# Antibody variants against a Domibacillus IDEAL domain-containing protein

Target, the IDEAL domain-containing protein: MGNKTQFHVGDWVQGETWDKQRIYGYVVKIENPEDITKVYIMDSVNEELIGRMIRVLTKSLQPVLEQEPAEASLEQLIDMALLTKDEEWFEQLSAELRKLKKQYS

Starting Fv, numbered sequentially along each chain: VH: EVQLVESGGGLIQPGGSLRLSCVVSGFTISRYGMSWIRQAPGKGLEWVSVIYVRDKIYYADSVKGRFTISRDSSQNTLYLQMNSLRAEDTAVYYCAREPSPNQAWGQGTLVTVSS VL: DIQMTQSPSPLSASVGDRVTITCQASQDIDDNLNWYQQKPGKAPKLLIHDADSLQAGVPSRFSGSGSGTDFTFTISSLQPEDIATYYCQQHDPSSQTFGGGTKVEIK

Predicted complex (target, then binder):
Amino acid sequence: MGNKTQFHVGDWVQGETWDKQRIYGYVVKIENPEDITKVYIMDSVNEELIGRMIRVLTKSLQPVLEQEPAEASLEQLIDMALLTKDEEWFEQLSAELRKLKKQYS
Amino acid sequence: EVQLVESGGGLIQPGGSLRLSCVVSGFTISRYGMSWIRQAPGKGLEWVSVIYVRDKIYYADSVKGRFTISRDSSQNTLYLQMNSLRAEDTAVYYCAREPSPNQAWGQGTLVTVSS
Amino acid sequence: DIQMTQSPSPLSASVGDRVTITCQASQDIDDNLNWYQQKPGKAPKLLIHDADSLQAGVPSRFSGSGSGTDFTFTISSLQPEDIATYYCQQHDPSSQTFGGGTKVEIK
């Protein structure tokens, strides 16, 4: 079940690749707004995707509120991982949040 | 406003070491890929290194084993440790936030390696 | 590493001329190519990303095209403030390669 969302270059997004790998990043190029979106991968459970620009199905993406201070952004993503019951992503994000809090304090 | 400010450049003899810093503001350094690009006087641009989230790090072949990229998220600072410096490392070193379209560059710091 | 061959270098043209710079990659890089402008003493400025996508605030006289191995950067009507050196760059996270640059001068 997909919702059609219009994205713009620079929008922060989350979603899945066709083989169910969770991704977080932002839109680099809209190639077909109803079909294909090119995304820069900021983070993923698959570390080989980090830093790459990949094409994904537009319907597999959801917008994310972008907040540059990282703690609030990680907490928002953790909530999303809980809502989607993505246990591996949740553990990964929780570890990153602990790392950030340790460095910040 | 996004700002990147490099420092730590200077004159050093061959074989010496130098550490460059890039202090950023307007964004959280740990959320982005961060890179070093250099430009020898009168020459073109040469990519040096990048660090991504989860400490995914890549280096240009010309600096592997001699340079180390790192960052300190609590200081919002990117580093480049340069060891075993050679004359061909003489360049202006820029830090940059990756990638397009969210790219941003610093103004550069000059490293001169000369006897 | 992917080699990027850029031509011409240098290039002289008159104000108002159409200027074309080409960049050729040693292997298929899809559309993962950037174009930069650099003026003396300044950091490079990104003009075009992903072959044909114009950065916000960049004048519309600048454009890019191409995919695969052959890419073209065009200034439709050269202005005096466009005197600079232009670089292409392929951007892969494990290796990022710049072209040799094209210095554009006014006749």

All structures and binding effects described here were computed, not measured.

## The heavy-chain CDR-H1 and CDR-H2 loops

After heavy F27K and V53A, the binder was predicted to hold the target more tightly than the starting design did. In CDR-H1, F27 had only grazed target E68, whereas K27 formed a salt bridge with target E66. In CDR-H2, the smaller A53 still packed against target I50 but left D43. Either substitution could have supplied the gain, and both entered the current lead.

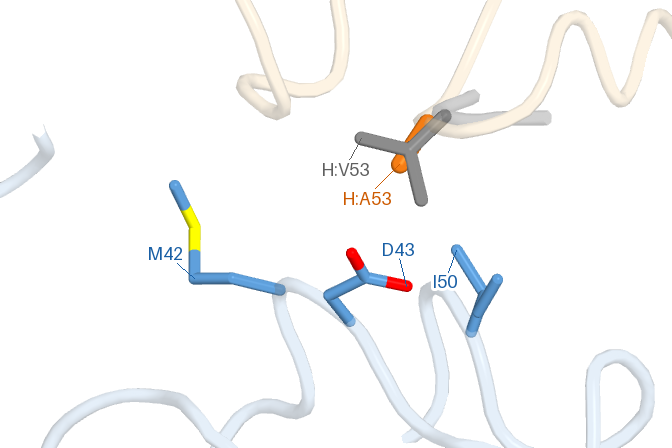
Heavy V53A beside target M42, D43 and I50, with the old side chain gray, the new one orange and target residues blue. These views use one predicted model apiece and draw its polar contacts as dashes; the text goes by what most predictions agree on, which may be fewer bonds.

## Charged and polar contacts of both chains

Incorporating heavy R54E and light P93E sharply reduced predicted affinity. Heavy R54 had paired with target D43 and packed against E47 and I50; glutamate made no lasting contact, plausibly repelled by those acids. In CDR-L3, P93 had rested on target G51 and R52, while E93 only brushed R52. The binder shifted, and neither substitution was kept.

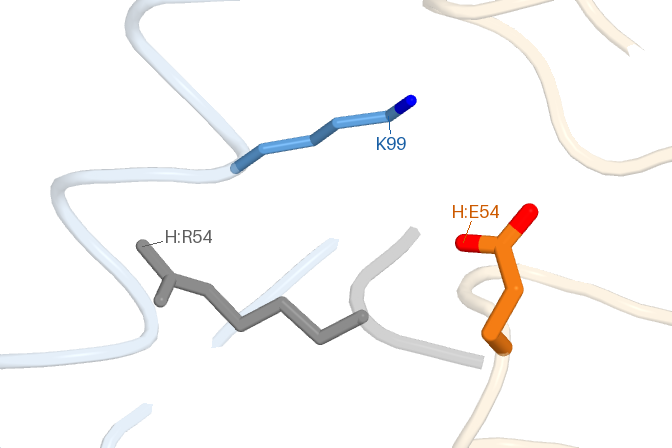
Heavy R54E with target K99, the old binder overlaid on the new pose.

Carrying light D30E and D31Q, the binder was predicted to bind worse than the current lead. In CDR-L1, D30 had formed a salt bridge with target R55, and D31 with K29, K38 and R55. All these disappeared and the pose moved. Although D31 lay near the like-charged target E31, this basic patch seemed to favor the aspartates, which stayed.

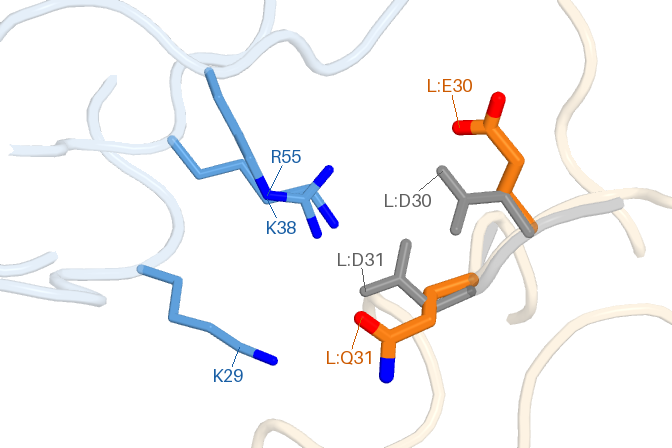
Light D31Q and D30E with target K29, K38 and R55, the old binder overlaid on the new pose.

As a result of heavy Y52R and R54S, predicted affinity fell steeply. The heavy Y52 ring had covered target I50 and G51, but arginine scarcely reached G51. Serine at heavy 54 still met target I50 but lost the salt bridge to D43. With two CDR-H2 contacts diminished together, the binder shifted, and the pair was dropped.

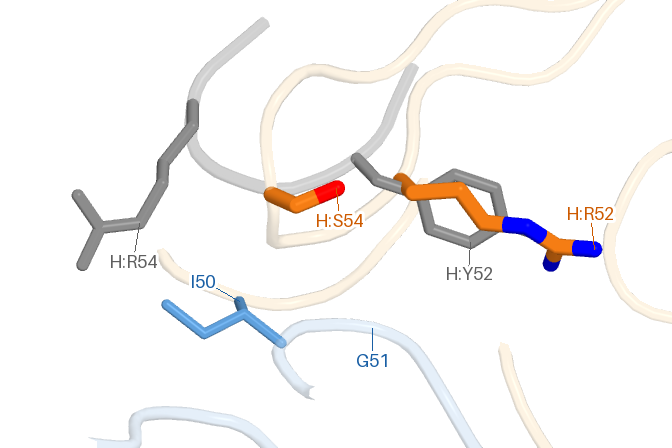
Heavy R54S and Y52R with target I50 and G51, the old binder overlaid on the new pose.

## Around heavy positions 30 and 31

Heavy R31K with A53S made no appreciable difference to predicted engagement. Heavy K31 preserved the arginine's salt bridge to target D43 but not its packing on Y24. Heavy S53 traded packing on target I50 for a hydrogen bond to the M42 backbone. These exchanges may have balanced, and the current lead stood.

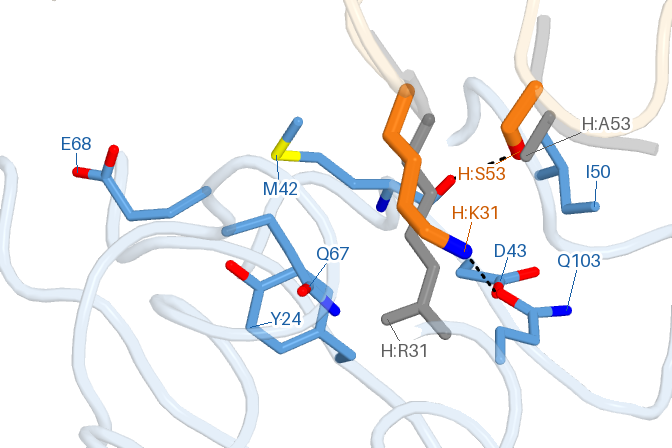
Heavy R31K and A53S with target residues including Y24, M42, D43 and I50.

After heavy S30Q, the modelled hold on the target was about as tight as the current lead's. Serine had no stable contact, and the longer glutamine only grazed target Y104, suggesting a peripheral position. Serine was retained.

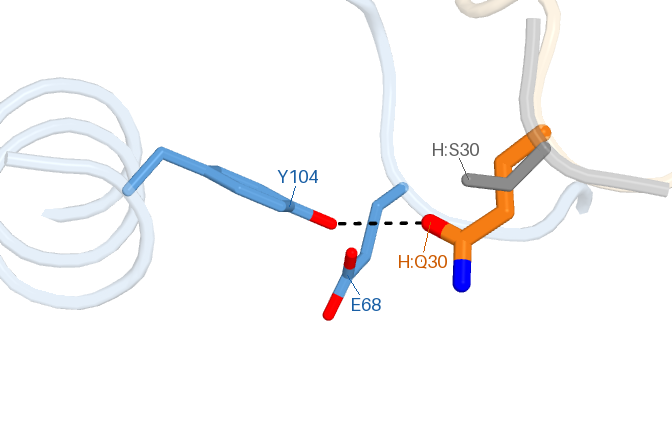
Heavy S30Q with target E68 and Y104, the old binder overlaid on the new pose.

Incorporating heavy R31M left predicted affinity essentially unaltered. Methionine gave up the salt bridge to target D43, still packed on Y24, and reached L74 and L77. Hydrophobic contact apparently could replace charge here, but brought no advantage and was not adopted.

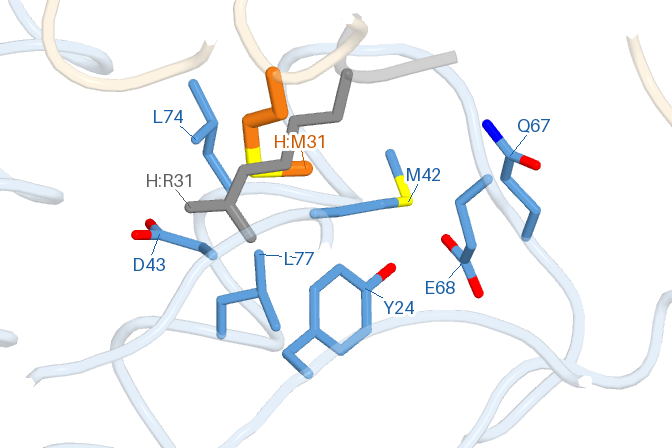
Heavy R31M with target residues including Y24, D43, L74 and L77.

## The CDR-H3 and CDR-L3 loops

Carrying heavy P101A, the binder was predicted to bind like the current lead. Proline had packed on target V9 and Y26, and alanine kept only Y26. Heavy P99 also lost its backbone hydrogen bond to target Y26. The contacts did not explain why these losses cost so little. Proline stayed.

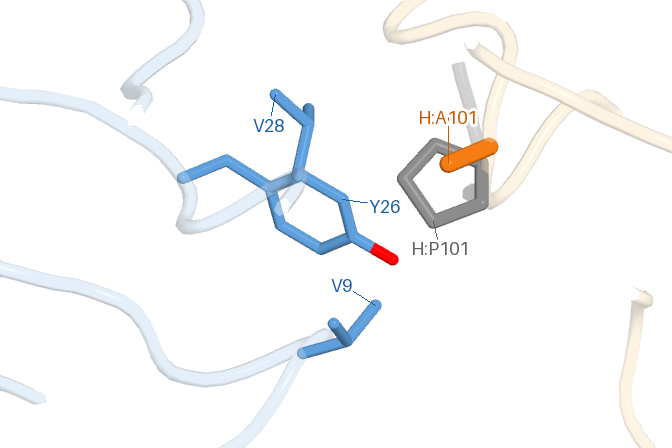
Heavy P101A with target V9, Y26 and V28.

As a result of light H91Y, predicted affinity increased. Histidine had hardly reached target M53. Tyrosine packed against both G51 and M53 and hydrogen-bonded to the G51 backbone. Its longer, hydroxyl-tipped ring probably suited a strand where glycine leaves the main chain accessible. This variant became the current lead.

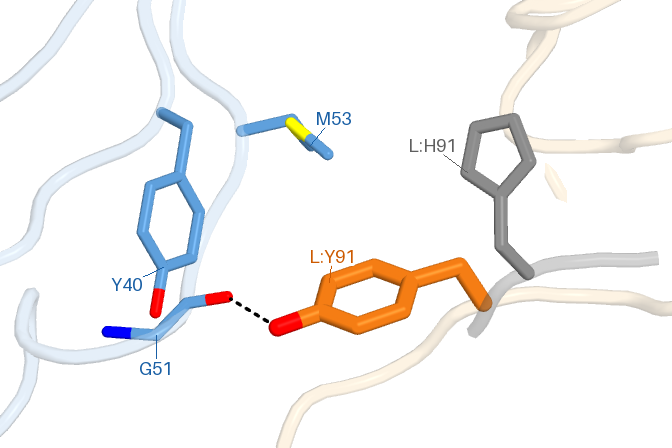
Light H91Y with target Y40, G51 and M53.

## Loops facing target residues 43 to 53

The predicted outcome of heavy A53L for engagement was a loss. Alanine had packed on target I50, whereas leucine lay against Y24 and D43. Like the original valine, it put a branched hydrophobic group beside an aspartate that heavy R54 paired with. Given the tolerance for serine, a small residue seemed preferable, and alanine remained.

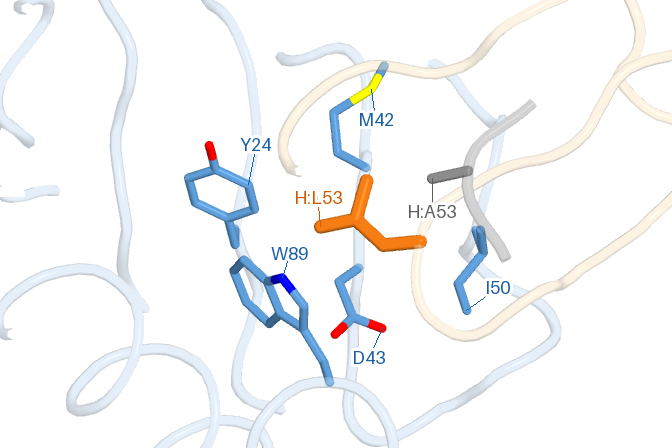
Heavy A53L with target residues including Y24, M42, D43 and I50.

After light D52W and Y91S, the binder was predicted to hold the target far more loosely than the current lead did. In CDR-L2, tryptophan replaced a salt bridge to target K29 with packing alone. Light S91 lost tyrosine's hydrogen bond and packing at target G51 and only skimmed M53. Both likely contributed, and neither was carried forward.

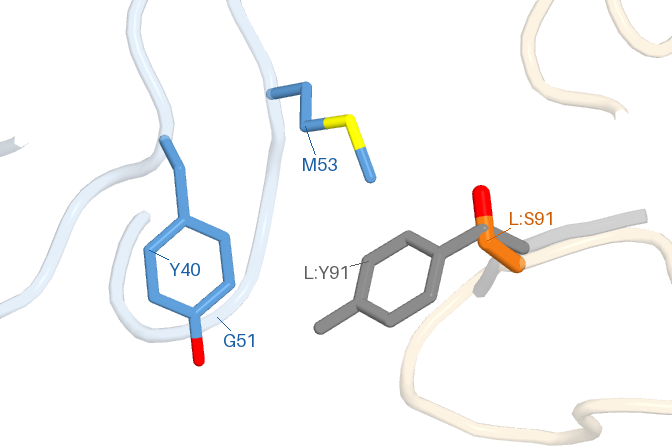
Light Y91S with target Y40, G51 and M53.

Incorporating heavy R54S alone reduced predicted affinity. In the current lead, arginine bridged target D43 and E47, hydrogen-bonded to the S44 backbone and packed on E47 and I50. Serine merely brushed D43 and I50, and the pose shifted, as in every variant lacking this arginine. Its reach and charge appeared to anchor CDR-H2, so it was retained.

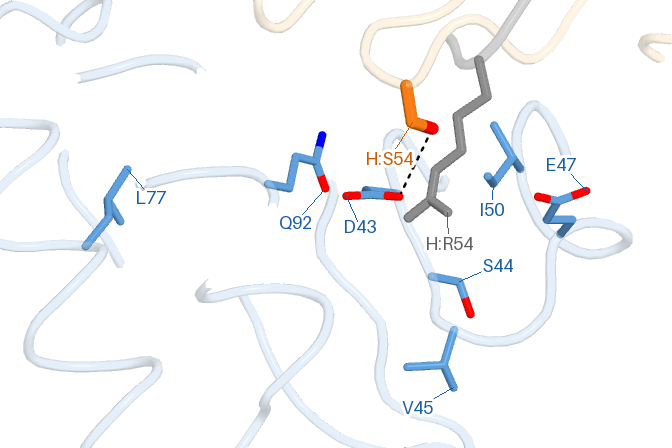
Heavy R54S with target residues including D43, S44, E47 and I50.

## Contacts around target Y26, K38 and Y40

Carrying heavy T28I and light N32E, the binder was predicted to bind worse than the current lead. Heavy T28 had only grazed target E68, and isoleucine found no steady partner. Light E32 lost asparagine's hydrogen bond to target K38 without gaining a salt bridge, and light Y91 came away from target G51. The light substitution seemed the likelier cause, although it was not isolated. Both were discarded.

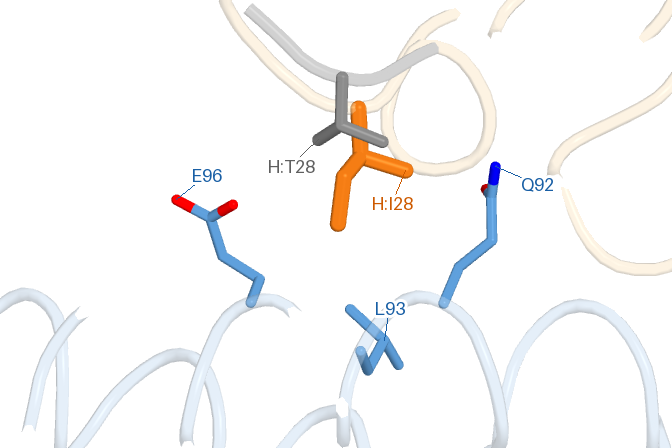
Heavy T28I with target Q92, L93 and E96, the old binder overlaid on the new pose.

As a result of heavy Y52N and S100R, predicted affinity decreased greatly. Heavy N52 kept tyrosine's contact with target I50 but not G51. Heavy S100 had lightly touched target Y26, V28 and M53. Arginine packed on M53, while heavy P99 lost that contact and the pose moved. A missing ring, crowding in CDR-H3, or both could have been responsible. The current lead stood.

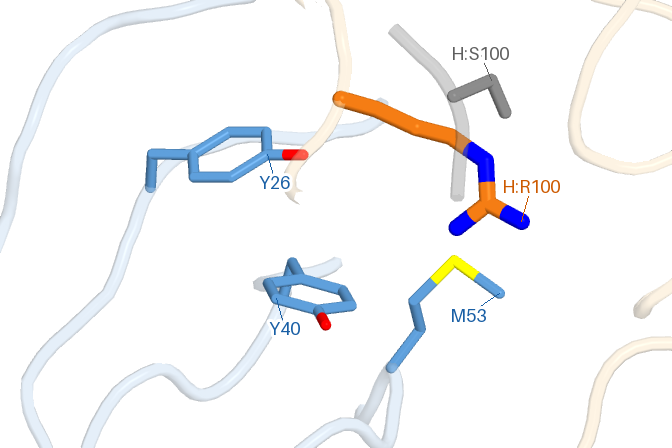
Heavy S100R with target Y26, Y40 and M53.

For heavy G33P with N102Q, the predicted outcome was weaker engagement. Heavy P33 packed on target Y40 and M42, where glycine had barely reached Y40. Heavy Q102 lost asparagine's hydrogen bond to the target G10 backbone and its packing on Y26. That loss, or proline's backbone restriction, may have outweighed the added packing. Neither was kept.

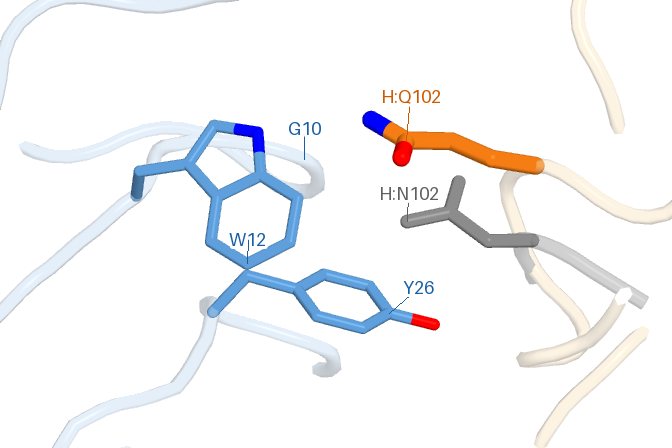
Heavy N102Q with target G10, W12 and Y26.

## What the predictions favor

The best design carried heavy F27K, heavy V53A and light H91Y. Its predicted binding was far better than the start's, with moderate confidence in the modelled interface.

Final Fv: VH: EVQLVESGGGLIQPGGSLRLSCVVSGKTISRYGMSWIRQAPGKGLEWVSVIYARDKIYYADSVKGRFTISRDSSQNTLYLQMNSLRAEDTAVYYCAREPSPNQAWGQGTLVTVSS VL: DIQMTQSPSPLSASVGDRVTITCQASQDIDDNLNWYQQKPGKAPKLLIHDADSLQAGVPSRFSGSGSGTDFTFTISSLQPEDIATYYCQQYDPSSQTFGGGTKVEIK

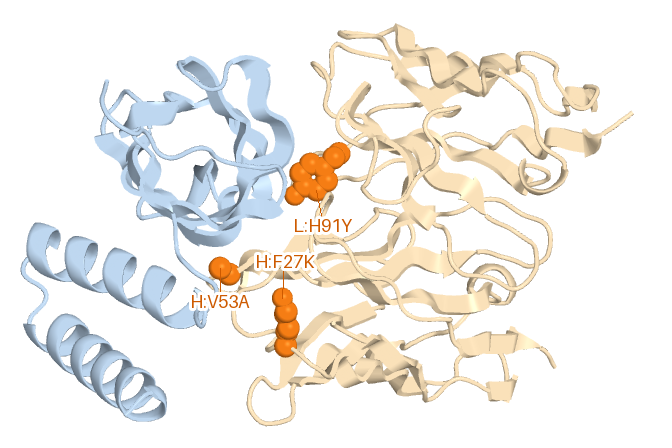
The final complex, with the target pale blue, the binder pale orange and side chains differing from the start as orange spheres.

The clearest predicted preferences were arginine at heavy 54 for target D43 and E47, a small residue at heavy 53 beside target I50, and tyrosine at light 91 against target G51 and M53. Paired substitutions also supported heavy Y52 over target I50 and G51, heavy N102 at the target G10 backbone, and light D30, D31, N32 and D52 facing target K29, K38 and R55. Heavy Y32 and P99 packed on the target's strands but were never varied.

Heavy 30, 31 and 101 tolerated the changes tried. The value of heavy K27 remained uncertain, since its salt bridge was not among the final model's contacts. The predictions argued against bulk at heavy 53, a short or acidic residue at heavy 54 and, less directly, removing either tyrosine beside target G51 or the light-chain aspartates at the basic patch.